# An antibody Fv against a betaproteobacterial DNA-binding protein

The starting design was an antibody Fv whose loops sat across a helix and adjoining loop of its target, a DNA-binding protein from Betaproteobacteria. All structures and binding outcomes here were predicted computationally, and none came from an assay.

Target: MQTNDLAEKMLKEFGPLMGGEDLRRALGYRTSAALARAARMGAVGVAVFDIPNRRGKFALTVDVAAWLTSLRNRKV

Starting design: VH: QVQLVESGGGLVQPGGSLRLSCAASGLTVGFNLMNWVRQAPGKGLEWVSVITLTGTISYADSVKGRFTISRHNSKNTLYLEMNSLRPEDTAVYYCARMSADDIDPRDVWGQGTTVTVSS VL: DIQLTQSPSSLSASVGDRVTITCQASQDIGKDLNWYQQKPGKAPKLLIYDASTLLTGVPSRFSASGSGTDFTFTISSLQPEDIATYYCQHPRYSPSSAYTFGGGTKVEIK

With each chain numbered sequentially, light-chain Asp50 and Asp32 formed salt bridges with target Arg37 and Arg40, respectively, while CDR-L3 gathered around target Met41. Heavy-chain Leu53 lay along the target loop from Ala43 to Gly45, and heavy-chain Phe31 rested against target Trp67, Ser70, Leu71 and Arg74. Each candidate was made from, and compared with, the template: the best design up to that point.

## Around target Met41 and its flanks

The first candidate carried light-chain Y49N/Y93R. Framework Tyr49 had grazed target Arg37, while Tyr93 in CDR-L3 had shared a backbone hydrogen bond with target Arg40 and covered Met41 and Gly42. The modelled interaction became far weaker, with no reliable pose. An arginine beside target Arg40 may have been repelled, though neither mutation was tested alone.

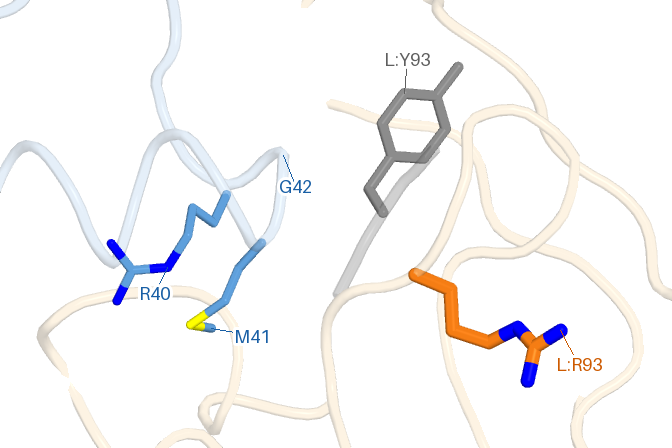
Light-chain Y93R laid onto the template's pose near target Arg40, Met41 and Gly42, with the old side chain gray, the new one orange and target residues blue. Dashes in these pictures mark polar contacts in a single prediction; some don't hold up in repeat predictions, and the text doesn't count them.

Heavy-chain D102N/I103E altered CDR-H3, where Asp102 had brushed target Ala34 and Ile103 had leaned on target Tyr29. The modelled interaction was essentially unchanged. Asn102 settled against Ala34 and Glu103 formed a salt bridge with target Arg30, perhaps an even trade for the lost nonpolar contact.

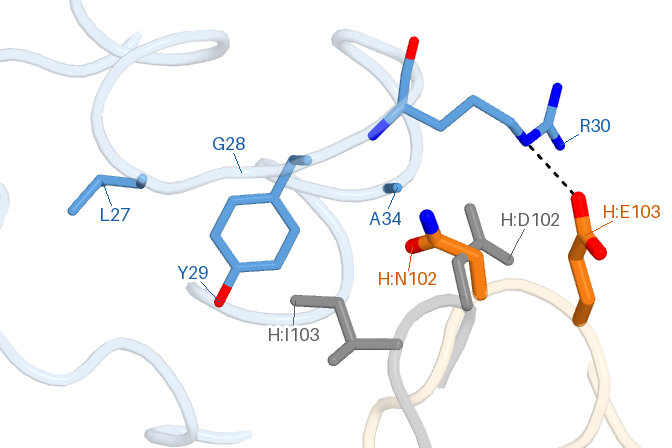
Heavy-chain D102N/I103E with target Tyr29, Arg30 and Ala34.

Heavy-chain M98Y/R106N replaced two CDR-H3 residues that had no steady contact with the target. The modelled interaction grew stronger, and this candidate became the template. Tyr98 only grazed target Met41 and Asn106 made no lasting contact, while light-chain Pro91 and Tyr93 eased away from target Met41 and Gly42, respectively. These contacts did not explain the gain; a change in loop shape or less positive charge near an arginine-rich site may have helped.

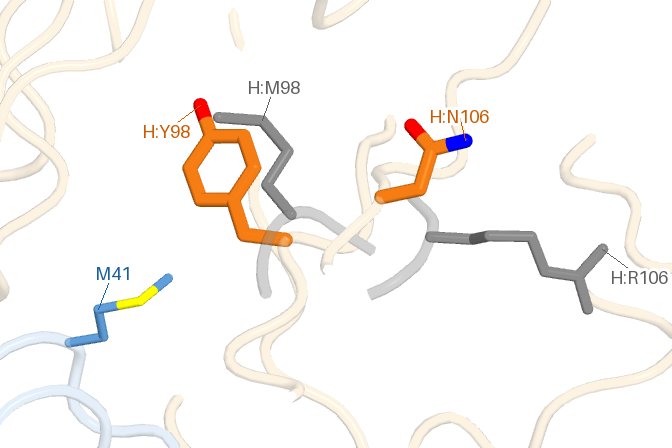
Heavy-chain M98Y/R106N with target Met41.

Next, heavy-chain T28Y joined light-chain Y93E. Thr28 had hydrogen-bonded to the backbone of target Lys75, and Tyr93 still had its backbone bond to target Arg40. The result was a much weaker modelled interaction and no dependable pose. Both charged replacements for Tyr93 had now accompanied large losses, hinting that its ring mattered.

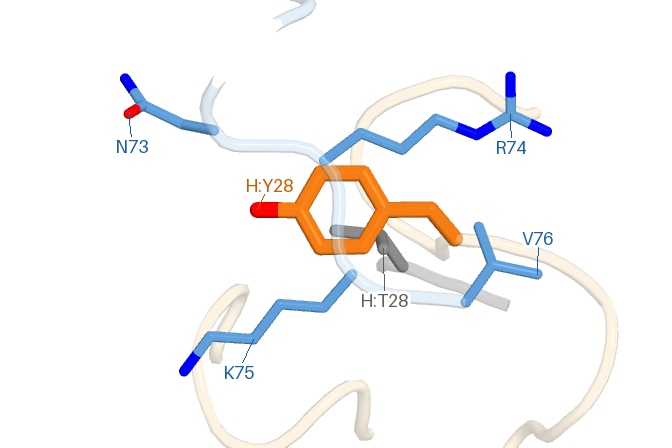
Heavy-chain T28Y beside target Asn73 to Val76.

Heavy-chain L53P came with light-chain P91R. Leu53 had touched target Ala43, Val44, Gly45 and Trp67, whereas Pro91 only skimmed target Met41. The modelled interaction strengthened, and both mutations entered the template. Pro53 kept only Ala43, and Arg91 lay against Met41. Heavy-chain Leu33 also reached Ala43, while target Arg37 gained a backbone hydrogen bond from heavy-chain Ala100 and closer contact with light-chain Asp50. Heavy-chain Phe31 lost target Trp67 and Ser70, and heavy-chain Asp102 lost target Ala34. The Fv seemed to have traded peripheral contacts for a closer central fit.

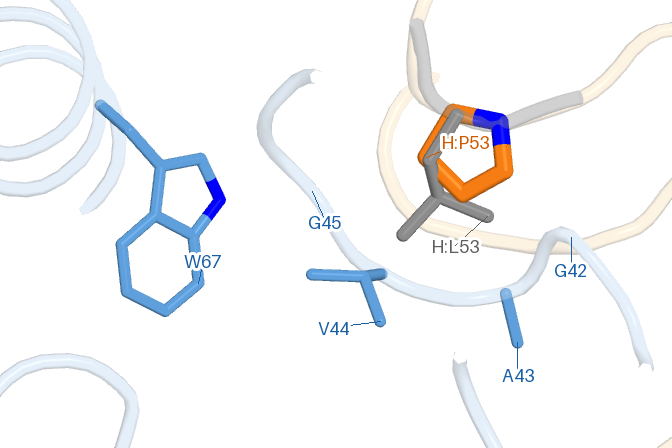
Heavy-chain L53P with target Gly42 to Gly45 and Trp67.

## The rim of the interface

In the candidate combining heavy-chain L27H and light-chain Y49I, Leu27 had lacked a steady target contact and Tyr49 had just reached target Arg37. The modelled interaction held level. His27 and Ile49 were no more involved than their predecessors, which probably explained the tolerance.

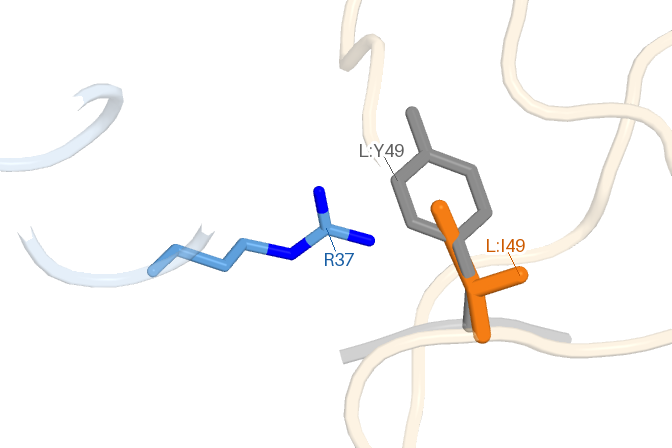
Light-chain Y49I beside target Arg37.

Heavy-chain T28Y/I103D changed residues that now rested on target Arg74 and Arg30, respectively. Modelled strength stayed about the same. Tyr28 hydrogen-bonded to Arg74 and touched target Val76, and Asp103 formed a salt bridge with Arg30; competition from water may have limited their value. Tolerance of T28Y here, albeit on a newer template, pointed to light-chain Y93E as the cause of the earlier loss.

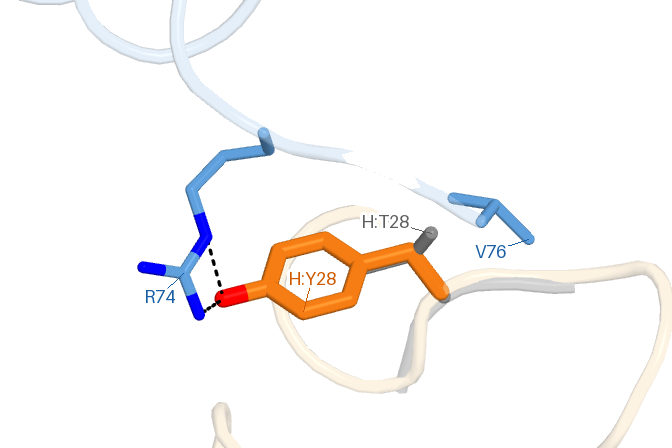
Heavy-chain T28Y with target Arg74 and Val76.

## The target's Met41–Ala43 stretch and its surroundings

Heavy-chain P53N was paired with light-chain Y99H. Pro53 had contacted target Ala43, and Tyr99 had hydrogen-bonded to the backbone of target Met41. The modelled interaction weakened sharply, leaving the pose uncertain. The shorter histidine may have failed to reach that backbone, and polar asparagine may have suited Ala43 poorly.

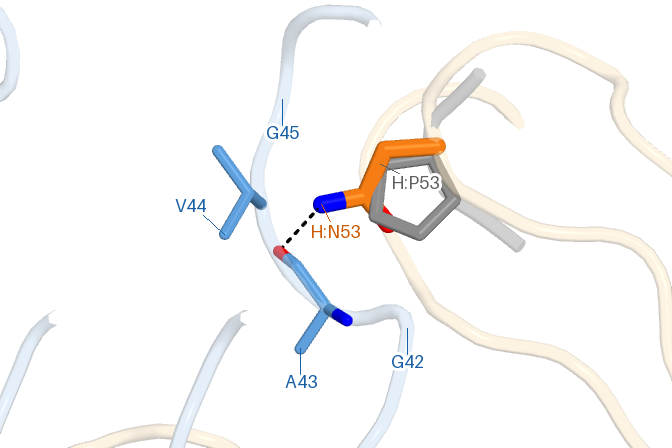
Heavy-chain P53N along target Gly42 to Gly45.

Heavy-chain L33F/D101N altered Leu33, which had nestled against target Met41 and Ala43, and Asp101, which had brushed target Arg37. A far weaker modelled interaction followed, without a trustworthy pose. The phenyl ring may have been too bulky, although removing a negative charge near Arg37 could also have contributed.

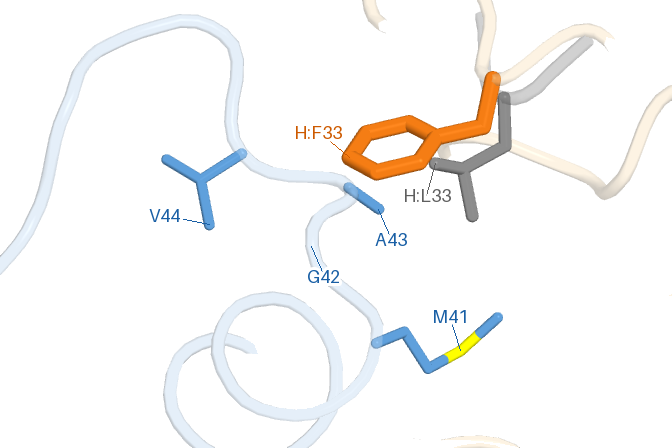
Heavy-chain L33F laid onto the template's pose at target Met41 to Val44.

Heavy-chain F31E/L33W changed that same leucine along with Phe31, the neighbour of target Leu71 and Arg74. Again the modelled interaction became much weaker, and no clear pose emerged. Tryptophan plausibly crowded the site, while glutamate offered Leu71 little nonpolar surface.

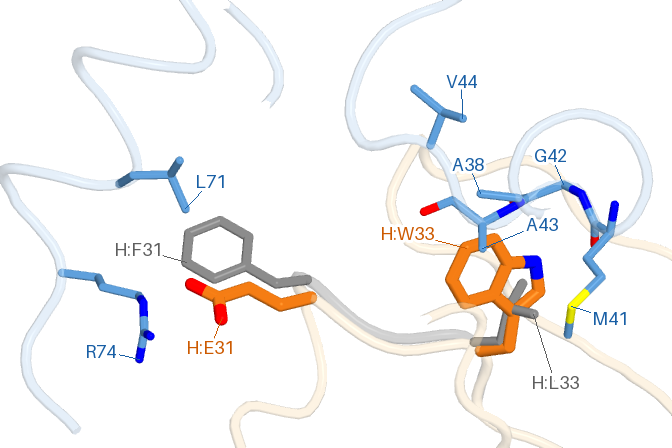
Heavy-chain F31E/L33W laid onto the template's pose near target Met41, Ala43, Leu71 and Arg74.

Heavy-chain T28P and light-chain R91K replaced residues lying against target Arg74 and Met41, respectively. This left the modelled interaction about where it was. Pro28 lost contact, Lys91 kept Met41, and heavy-chain Phe31 regained target Ser70. Lysine's long aliphatic stem probably served much as arginine's had.

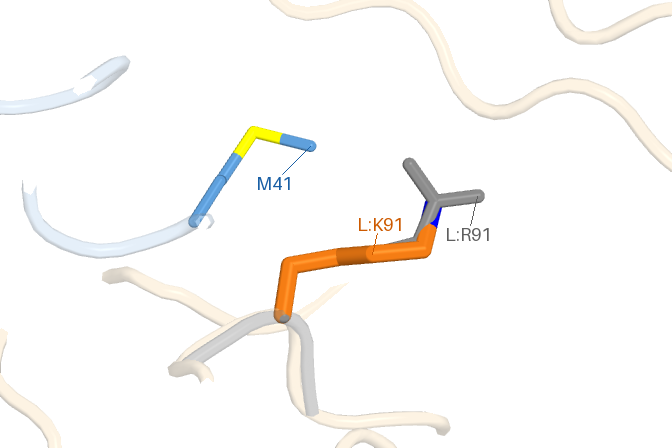
Light-chain R91K against target Met41.

Heavy-chain Y98H/I103F involved Tyr98, by now without a steady target contact, and Ile103, which lay on target Arg30. The modelled interaction got far weaker. His98 remained out of contact, Phe103 still met Arg30, and heavy-chain Leu33 added target Gly42, so the contacts offered no explanation.

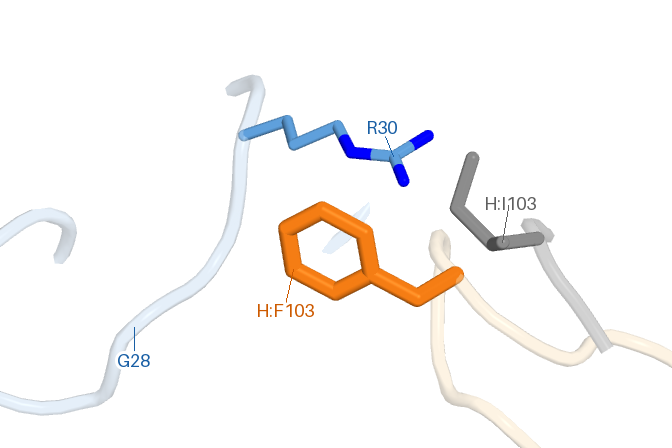
Heavy-chain I103F with target Gly28 and Arg30.

Heavy-chain L33R accompanied light-chain D50N. Leu33 had touched target Met41 and Ala43, and Asp50 had formed the salt bridge with target Arg37. Modelled binding was greatly weakened, and the Fv could not be placed reliably. Putting a charge against a nonpolar patch and removing Arg37's counter-charge were both plausible causes.

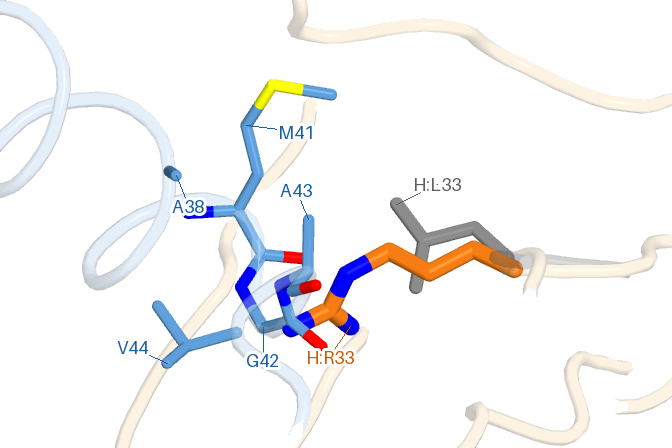
Heavy-chain L33R laid onto the template's pose near target Ala38, Met41 and Ala43.

With heavy-chain T28W and light-chain Y99L, the contacts concerned were Thr28's with target Arg74 and Tyr99's hydrogen bond to target Met41. The modelled interaction got weaker. Trp28 spread over target Arg74, Lys75 and Val76, and heavy-chain Phe31 reached target Ser70, but Leu99 merely grazed Met41. Since heavy-chain position 28 had tolerated tyrosine and proline, the missing Tyr99 hydroxyl was the likelier cause.

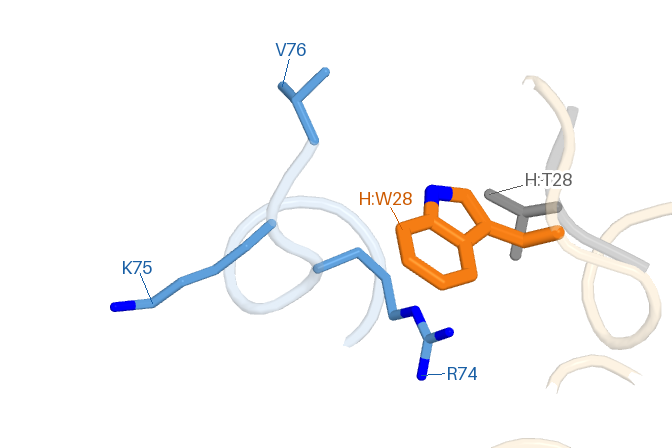
Heavy-chain T28W with target Arg74, Lys75 and Val76.

## CDR-H3 and the neighbouring loops

Heavy-chain S99P/D102K changed two lightly engaged residues: both had skimmed target Arg37, and Ser99 also Met41. The modelled interaction turned much weaker, and the Fv took a different pose. Pro99 made no steady contact, while Lys102 met target Phe14. Proline may have distorted the loop, or the charge reversal may have driven it from Arg37.

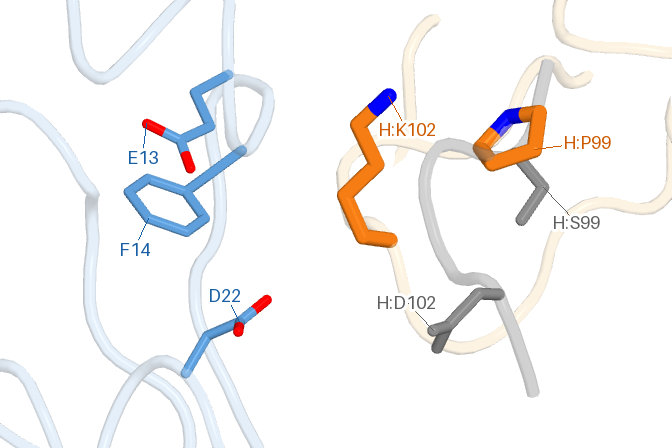
Heavy-chain S99P/D102K, with the template laid onto the new pose, near target Glu13, Phe14 and Asp22.

Heavy-chain Y98I/A100V followed. Tyr98 had no lasting target contact, but Ala100 had made a backbone hydrogen bond to target Arg37 and fitted against Ala38 and Met41. The modelled interaction was far weaker, with no settled pose. Branched valine may have overfilled the space, or Tyr98 may have been supporting the loop.

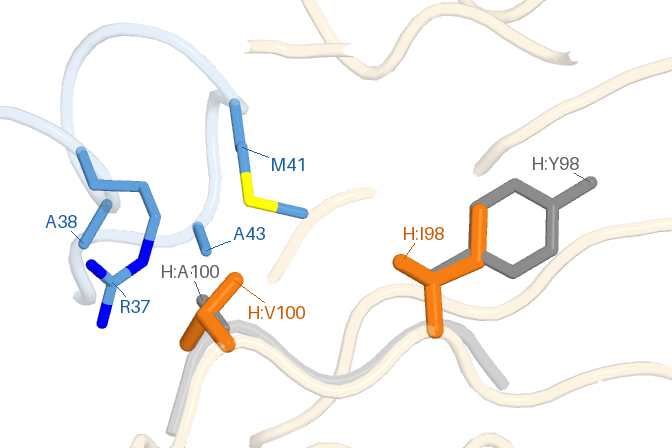
Heavy-chain Y98I/A100V with target Arg37, Ala38, Met41 and Ala43.

Heavy-chain A100Y replaced the same alanine, alongside light-chain Y93V at the tyrosine contacting target Arg40 and Met41. Once more the modelled interaction weakened greatly. Val93 preserved those contacts, and Tyr100 kept the bond to target Arg37 and contact with Met41 but exchanged Ala38 for target Tyr29 and Ala43. Excess bulk would fit both Ala100 replacements, though losing the Tyr93 ring could not be excluded.

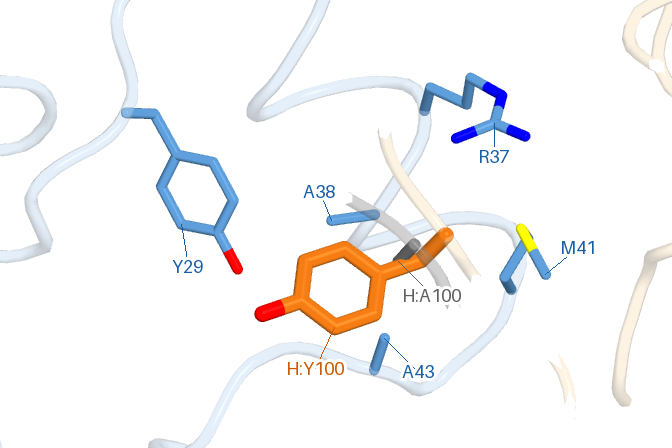
Heavy-chain A100Y with target Tyr29, Arg37, Ala38, Met41 and Ala43.

Heavy-chain F31N/P53I altered Phe31, against target Leu71 and Arg74, and Pro53, against target Ala43. The modelled interaction became far weaker. Asn31 kept the same partners and Ile53 added target Gly45, so the contacts left the loss unexplained. Aromatic surface or proline's rigidity may have mattered.

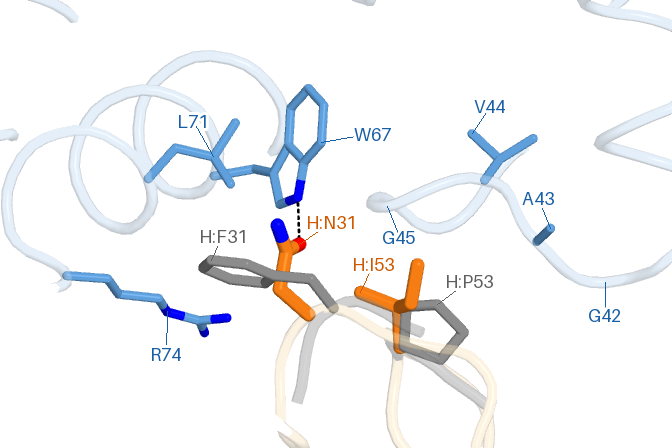
Heavy-chain F31N/P53I with target Ala43, Gly45, Leu71 and Arg74.

## The whole interface

The best design carried heavy-chain L53P/M98Y/R106N and light-chain P91R. Its modelled interaction was far stronger than the starting design's, and its interface was predicted with confidence.

Final design: VH: QVQLVESGGGLVQPGGSLRLSCAASGLTVGFNLMNWVRQAPGKGLEWVSVITPTGTISYADSVKGRFTISRHNSKNTLYLEMNSLRPEDTAVYYCARYSADDIDPNDVWGQGTTVTVSS VL: DIQLTQSPSSLSASVGDRVTITCQASQDIGKDLNWYQQKPGKAPKLLIYDASTLLTGVPSRFSASGSGTDFTFTISSLQPEDIATYYCQHRRYSPSSAYTFGGGTKVEIK

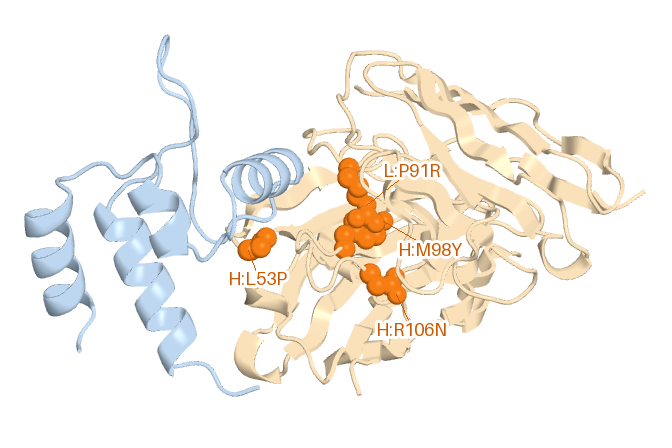
The final complex, with the target pale blue, the binder pale orange and side chains that differ from the start as orange spheres.

The predictions favored a snug nonpolar fit around target Ala38, Met41 and Ala43, supplied by heavy-chain Leu33, Pro53 and small Ala100, with a long arginine or lysine at light-chain position 91. Light-chain Tyr93 and Tyr99 provided hydrogen bonds to the target backbone, and acidic light-chain Asp50 and Asp32 met target Arg37 and Arg40, although Asp32 was never varied. Aromatic heavy-chain Phe31 and Tyr98 also appeared worth keeping.

Extra rim contacts at heavy-chain positions 28 and 103 brought no predicted gain. Because mutations always came in pairs, individual roles remained inferences, but the predictions argued against added bulk at heavy-chain positions 33 and 100, charge at heavy-chain 33 or light-chain 93, and loss of the light-chain Tyr99 hydrogen bond or the acidic side chains near target Arg37.